Side-chain changes in a minibinder against bacterial NusG

The binder covers a largely hydrophobic surface of the transcription factor NusG, formed by strands, neighbouring loops and a helix with several charged residues. It meets this surface mainly through its own second and third helices. All structures and binding outcomes here come from a computational model that rates predicted interfaces, and none is measured.

Target sequence: MNPTNPINPTDSIDPIDSIDPANPSNPINTLWYVIHTKPNDEDRVRTNLQNQEIETFLPLLETYQYSNGKMVPKIKPLFPNYLFARLDLEVDYYKVKWTRGVNRILGSGNEAVPISGKVIQAIKERSGKDNLIKLEDELKEGDVVQVNSGPFKSLRGVFQKMMSSKGRVRILLSLIGVDVPVQISKWQIKKVA

Starting binder, the first baseline: MSEEKKEEIIKKLKELVEKAGSQEELVENFFIFLAEEANKDVDDEEIQEIIDLFMEVMEEEQQ

Modelled complex:
Amino acid sequence: MNPTNPINPTDSIDPIDSIDPANPSNPINTLWYVIHTKPNDEDRVRTNLQNQEIETFLPLLETYQYSNGKMVPKIKPLFPNYLFARLDLEVDYYKVKWTRGVNRILGSGNEAVPISGKVIQAIKERSGKDNLIKLEDELKEGDVVQVNSGPFKSLRGVFQKMMSSKGRVRILLSLIGVDVPVQISKWQIKKVA
Amino acid sequence: MSEEKKEEIIKKLKELVEKAGSQEELVENFFIFLAEEANKDVDDEEIQEIIDLFMEVMEEEQQ
Repeated sequence: MNPTNPINPTDSIDPIDSIDPANPSNPINTLWYVIHTKPNDEDRVRTNLQNQEIETFLPLLETYQYSNGKMVPKIKPLFPNYLFARLDLEVDYYKVKWTRGVNRILGSGNEAVPISGKVIQAIKERSGKDNLIKLEDELKEGDVVQVNSGPFKSLRGVFQKMMSSKGRVRILLSLIGVDVPVQISKWQIKKVA
Repeated sequence: MSEEKKEEIIKKLKELVEKAGSQEELVENFFIFLAEEANKDVDDEEIQEIIDLFMEVMEEEQQ
């Protein structure tokens, strides 16, 4: 004899094809969650969840790695072993949790914690339509750059070279009529022209 | 976001790095931190800046 879970009739919620007015493409009962995957299974999980009609977002990062004296482009997940999925926990929890390649849905204790759609939107704006954050990186010696953060914010300089595969660059800032070499993160500058 | 608030966020992010025993723990702590910040009437530009700052902190800690 199967046990039954009585549902309080006043708490019964019918499935409704509702659209959030602030984000009309999203069903109102769904929220974004972070999915922790097994190592190197991000693409598999993305595909498996999409095949189950669950919307996913796997942001990627284009970086460079030194190999045999050359900078070689490499694409990897922005957050290794994690991706985002938009789901209704009441309906989708076990379907997602038991998807091949999924370890768990990120949460505090035993409860999954949703992440704001503002976070998803911010990453998507950085990623563009191909879900890939590029190092904007055909920086060439002589390119004019502007510093976007840190103590030199809003100053312009001239790019000299990459200092490391981890994104350190050297730029020349013109201060008081003297060019001063400064090492800074490439994430703190952008090409102007 | 003001430079004073940006410095406060950087300090909190570095605390997350110091407290984390693994990269997995660091990333999960960061997502919890973002969830808390997004609930504080923070606009999309501030969220983008927090993400950018986290990426900078991650690159510095990997050197």

Trial 1 makes the binder change Ile51Phe, where the third helix rests against target Ile123. The variant is inferior by the score. It has no reliable predicted pose, possibly because the ring is too bulky for this site.

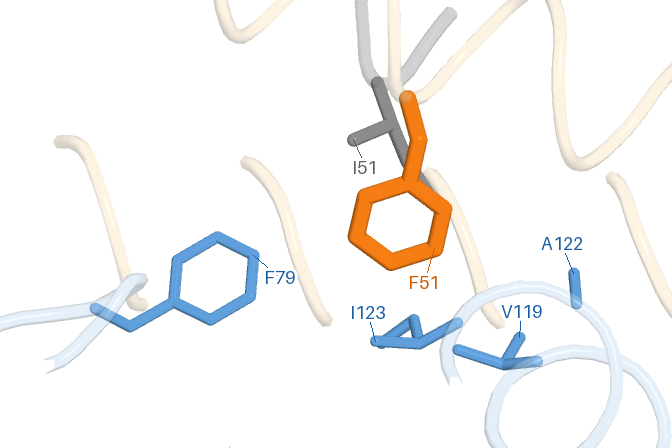
Ile51Phe near target Phe79, Val119, Ala122 and Ile123, with the old side chain gray, the new one orange and target residues blue. In every panel, a dashed line is a polar contact in that particular model; the text goes by what most predictions agree on, which may be fewer bonds.

Trial 2 combines Glu28Gln + Glu59Asp. Binder Glu28 forms a salt bridge with target Arg104, hydrogen-bonds to Tyr82 and lies against Tyr82 and Leu106, while binder Glu59 only grazes target Lys166. By the score, the pair is inferior. Its placement is uncertain, and losing the charge opposite Arg104 is one plausible cause.

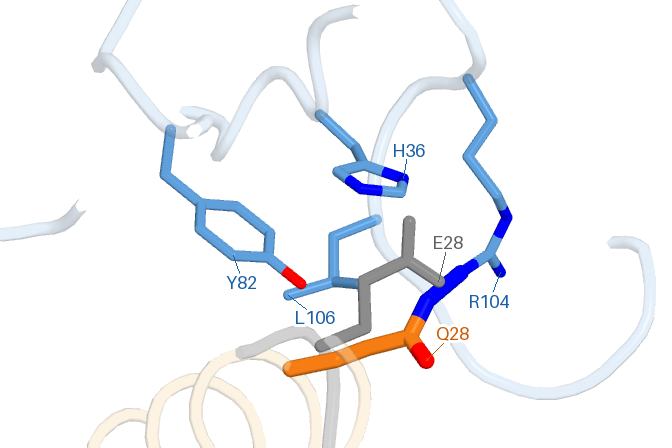
Glu28Gln with target His36, Tyr82, Arg104 and Leu106.

Trial 3 tests Glu24Lys + Phe31Tyr in the second helix. Glu24 makes a backbone hydrogen bond to target Tyr82, and Phe31 sits among target Val34, Phe79, Phe84, Leu106 and Ile115. The result is inferior by the score, without a dependable pose. Either the charge reversal or a hydroxyl in a nonpolar pocket could be responsible.

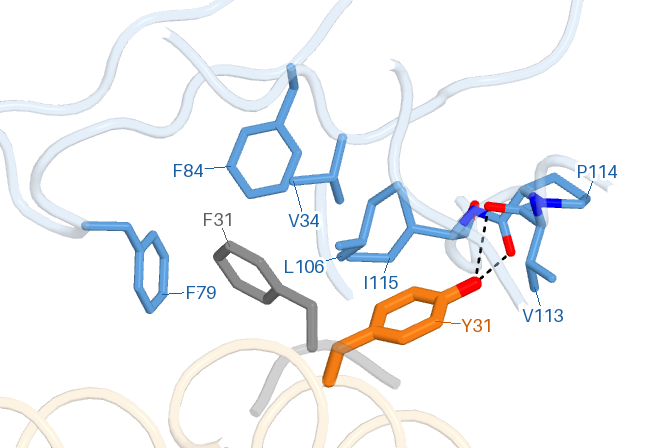
Phe31Tyr among target Val34, Phe79, Phe84, Leu106 and Ile115.

Trial 4, Glu28Phe + Asp52Glu, alters the binder's salt-bridge partners for target Arg104 and Arg126, respectively. This design scores as inferior. The model cannot place it confidently, perhaps because phenylalanine, like glutamine, offers Arg104 no opposing charge.

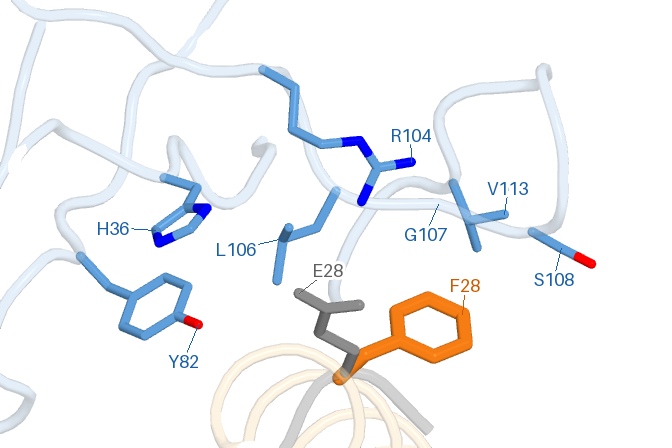
Glu28Phe with target His36, Tyr82, Arg104 and Leu106.

Trial 5 introduces Val42Tyr in the binder loop between the two helices, where valine makes a backbone hydrogen bond to target Lys118. The score marks it as inferior. No trustworthy pose emerges, and a backbone contact does little to explain this side-chain effect.

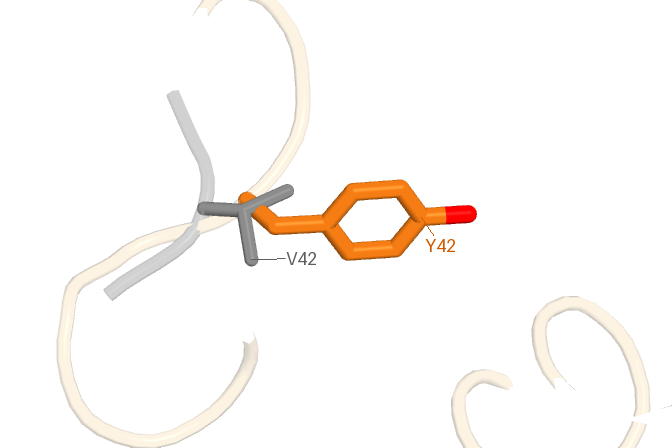
Val42Tyr, with no target residue near enough to be drawn.

Trial 6 makes Val27Met at a second-helix position touching target Tyr82. It is far superior by the score and becomes the baseline. Met27 reaches both target Phe79 and Tyr82, suggesting that a longer, flexible side chain fills the space beside these rings better. Binder Lys40, Asp44 and Met55 gain contacts with target Lys118, Ala122 and Phe79, respectively, while binder Glu24 and Glu28 lose their hydrogen bonds to Tyr82.

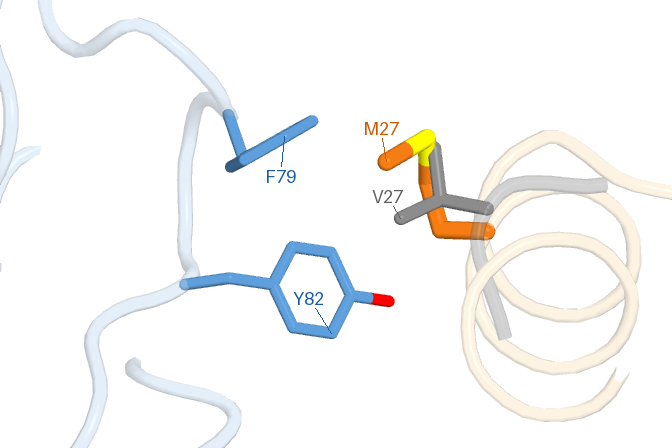
Val27Met beside target Phe79 and Tyr82.

Trial 7 pairs Phe31Met + Glu59Asp. Phe31 now contacts target Val34, Phe79, Tyr82, Phe84 and Leu106, and Glu59 brushes target Lys166 and Gly167. The pair proves far inferior by the score. Met31 no longer reaches Tyr82 or Phe84, Asp59 has no lasting contact, and binder Met55 loses target Phe79. Poorer filling of the aromatic pocket is a likely contributor.

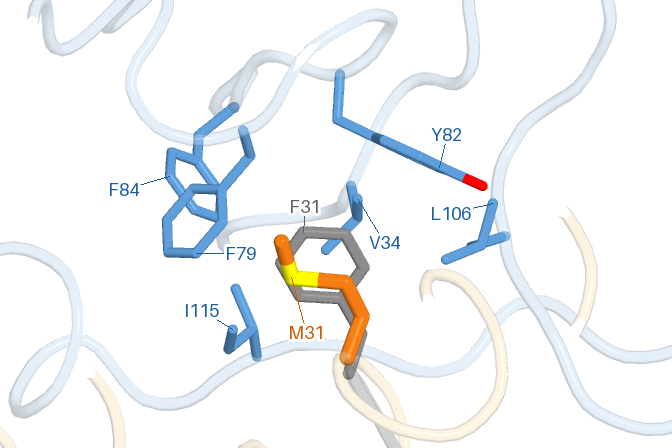
Phe31Met among target Val34, Phe79, Tyr82, Phe84, Leu106 and Ile115.

Trial 8 applies Phe31His alone to the binder ring in that same pocket. By the score it is far inferior, and its pose is unresolved. Histidine is smaller and more polar, so it probably cannot repay the cost of shedding water there.

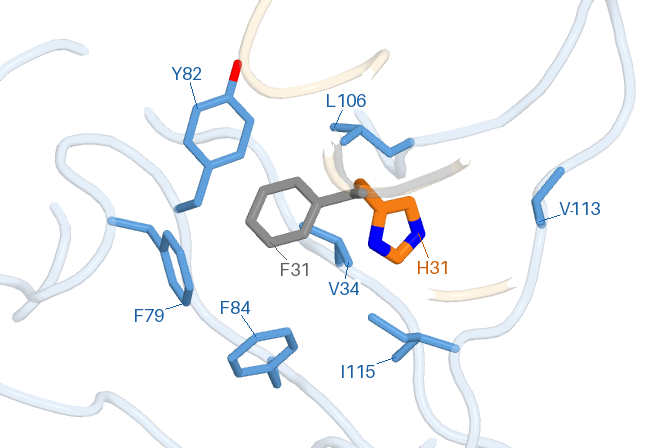
Phe31His laid onto the baseline pose, with target Val34, Phe79, Tyr82, Phe84 and Leu106.

Trial 9 tests Ile47Glu + Glu59Asp in the third helix. Ile47 lies against target Lys118, Val119 and Ala122, while Glu59 is peripheral. The outcome is far inferior by the score, with no convincing pose. A carboxylate may be poorly accommodated against Val119 and Ala122 despite the nearby lysine.

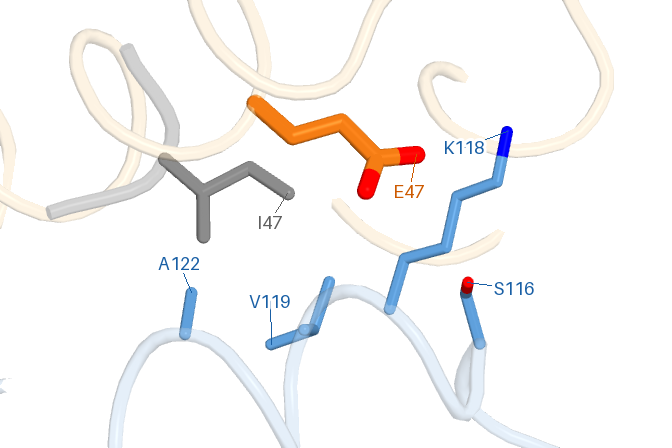
Ile47Glu with target Ser116, Lys118, Val119 and Ala122.

Trial 10 combines Ile51Tyr + Glu59Asp, replacing the binder's contact with target Ile123 and the glutamate skimming Lys166 and Gly167. The score rates this variant far inferior. Its binding geometry is uncertain. As with phenylalanine, a ring may crowd position 51, although the contribution of Glu59Asp is not isolated.

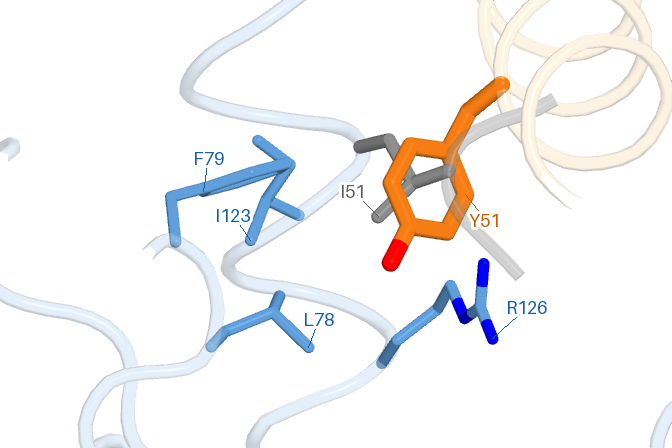
Ile51Tyr near target Leu78, Phe79, Ile123 and Arg126.

Trial 11 makes Phe31Trp + Ala38Ser. Phe31 occupies the pocket around target Phe79 and Phe84, and Ala38 has a backbone hydrogen bond to target Lys118. Together they are inferior by the score. Trp31 keeps the pocket contacts and adds target Ile115, while Ser38 only skims target Ser116, Lys118 and Val119. Binder Phe30, Lys40 and Asp44 lose contacts, so the larger ring may displace its neighbours.

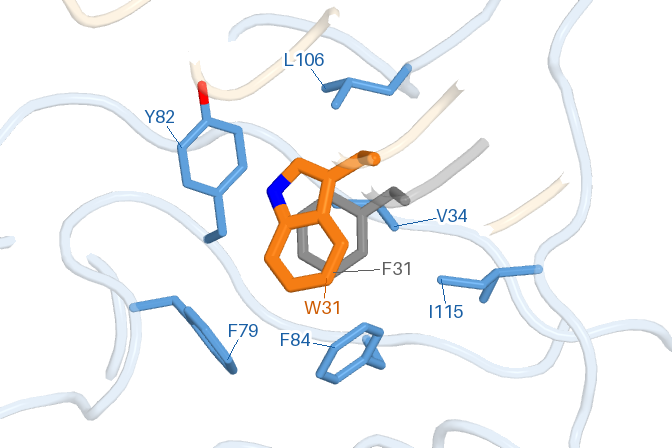
Phe31Trp among target Val34, Phe79, Tyr82, Phe84, Leu106 and Ile115.

Trial 12 tests Gln23Tyr + Ile32Phe at two second-helix positions lacking steady target contact in the baseline. The design is superior by the score, and both changes carry forward. Tyr23 rests on target Pro80 and hydrogen-bonds to its backbone, while Phe32 covers target Gly107 and Val113. The rings appear to extend the interface onto the loops, though neither can be credited separately.

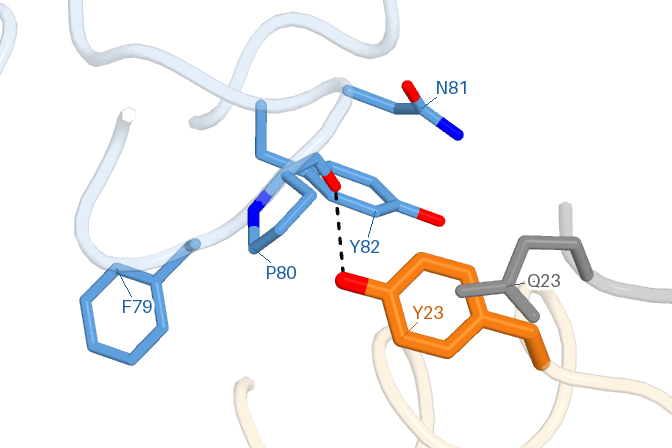
Gln23Tyr with target Phe79, Pro80, Asn81 and Tyr82.

Trial 13 combines Ala35Ser + Met55Phe. Ala35 lightly touches target Ile115, and Met55 leans on target Leu78. Superior by the score, this pair joins the baseline. Ser35 meets Ile115 and hydrogen-bonds to the backbone of target Ser116, while Phe55 spans Leu78 and Phe79. Binder Asn39 also bonds to Ser116, and binder Tyr23 and Phe31 add target Tyr82 and Ile115, respectively. The closer fit apparently outweighs the loss of backbone bonds from binder Ala38, Lys40 and Val42 to target Lys118.

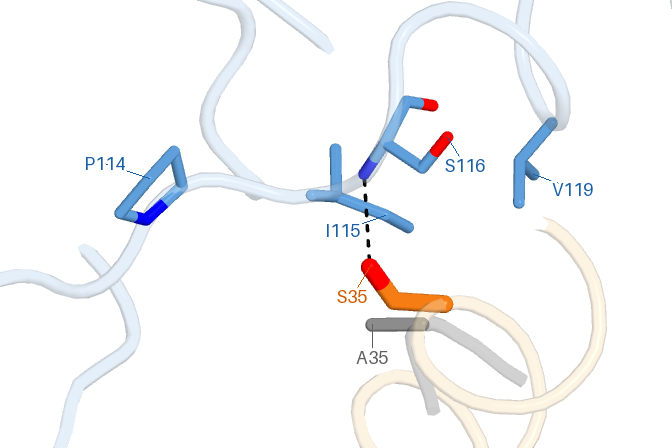
Ala35Ser with target Pro114, Ile115, Ser116 and Val119.

Trial 14 introduces Phe32Lys + Leu34Val, where Phe32 covers target Gly107 and Val113 and Leu34 touches target Val119. The variant is about level by the score, and the baseline stays. Val34 of the binder still meets Val119, whereas Lys32 makes no steady contact. The ring at position 32 therefore seems dispensable in this setting.

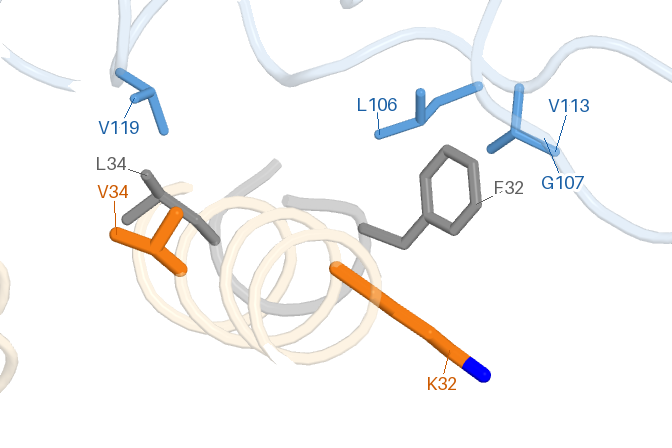
Phe32Lys + Leu34Val with target Leu106, Gly107, Val113 and Val119.

Trial 15 tests Phe31His + Phe55Tyr. Phe31 contacts target Val34, Phe79, Tyr82, Phe84 and Ile115, and Phe55 contacts target Leu78 and Phe79. The score places the pair as inferior. His31 keeps the same neighbours, while Tyr55 stays on Leu78 and bonds to its backbone but loses Phe79. Added polarity probably suits these hydrophobic sites poorly, even where contacts persist.

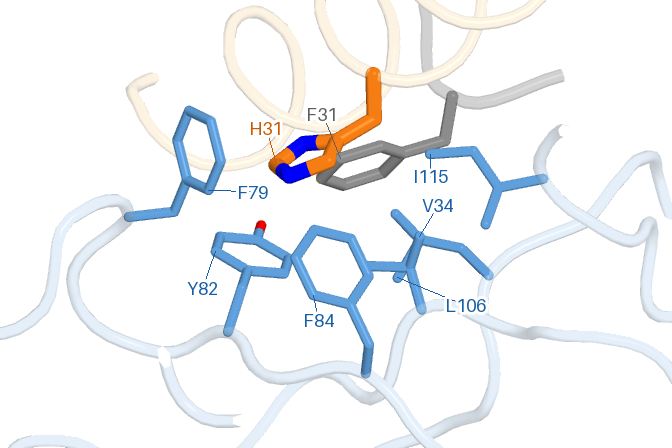
Phe31His among target Val34, Phe79, Tyr82, Phe84, Leu106 and Ile115.

Trial 16 makes Asp52Glu, lengthening the binder side chain that pairs with target Arg126. By the score it is essentially unchanged, and the baseline is retained. Glu52 lies against target Trp187 instead of forming the salt bridge, so that charge pair appears replaceable.

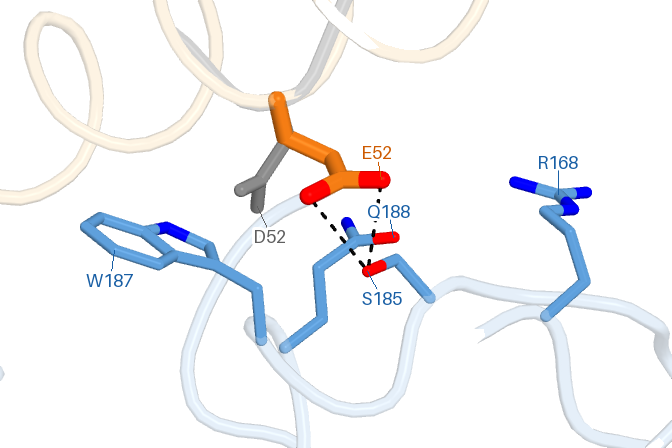
Asp52Glu with the old binder laid onto the new pose, near target Arg168, Ser185, Trp187 and Gln188.

The best design is that of trial 13, carrying Gln23Tyr + Val27Met + Ile32Phe + Ala35Ser + Met55Phe. It is far superior to the start by the score, and its interface is predicted with confidence.

Final binder: MSEEKKEEIIKKLKELVEKAGSYEELMENFFFFLSEEANKDVDDEEIQEIIDLFFEVMEEEQQ

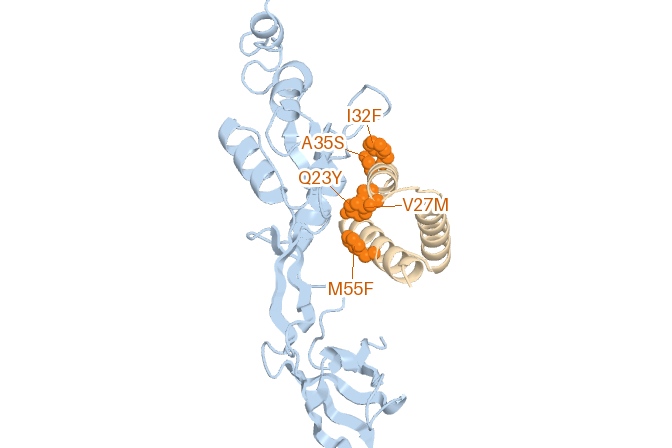
The final complex, with the target pale blue, the binder pale orange and side chains differing from the start as orange spheres.

The predictions favor a hydrophobic core around target Phe79 and Tyr82, with phenylalanine at binder position 31 and methionine at 27. Against the target helix, they favor isoleucine at binder positions 47 and 51. At the edges, the favored design has Tyr23 on target Pro80, Ser35 bonded to target Ser116 and Phe55 over target Leu78 and Phe79, all introduced in paired changes. It also keeps Glu28 opposite target Arg104, while binder positions 32, 34 and 52 appear more tolerant. The predictions argue against rings at 51, tyrosine at 42 and polar replacements at 31. With less certainty, since other changes accompanied them, they also discourage methionine or tryptophan at 31, an acid at 47 and loss of the charge at 28.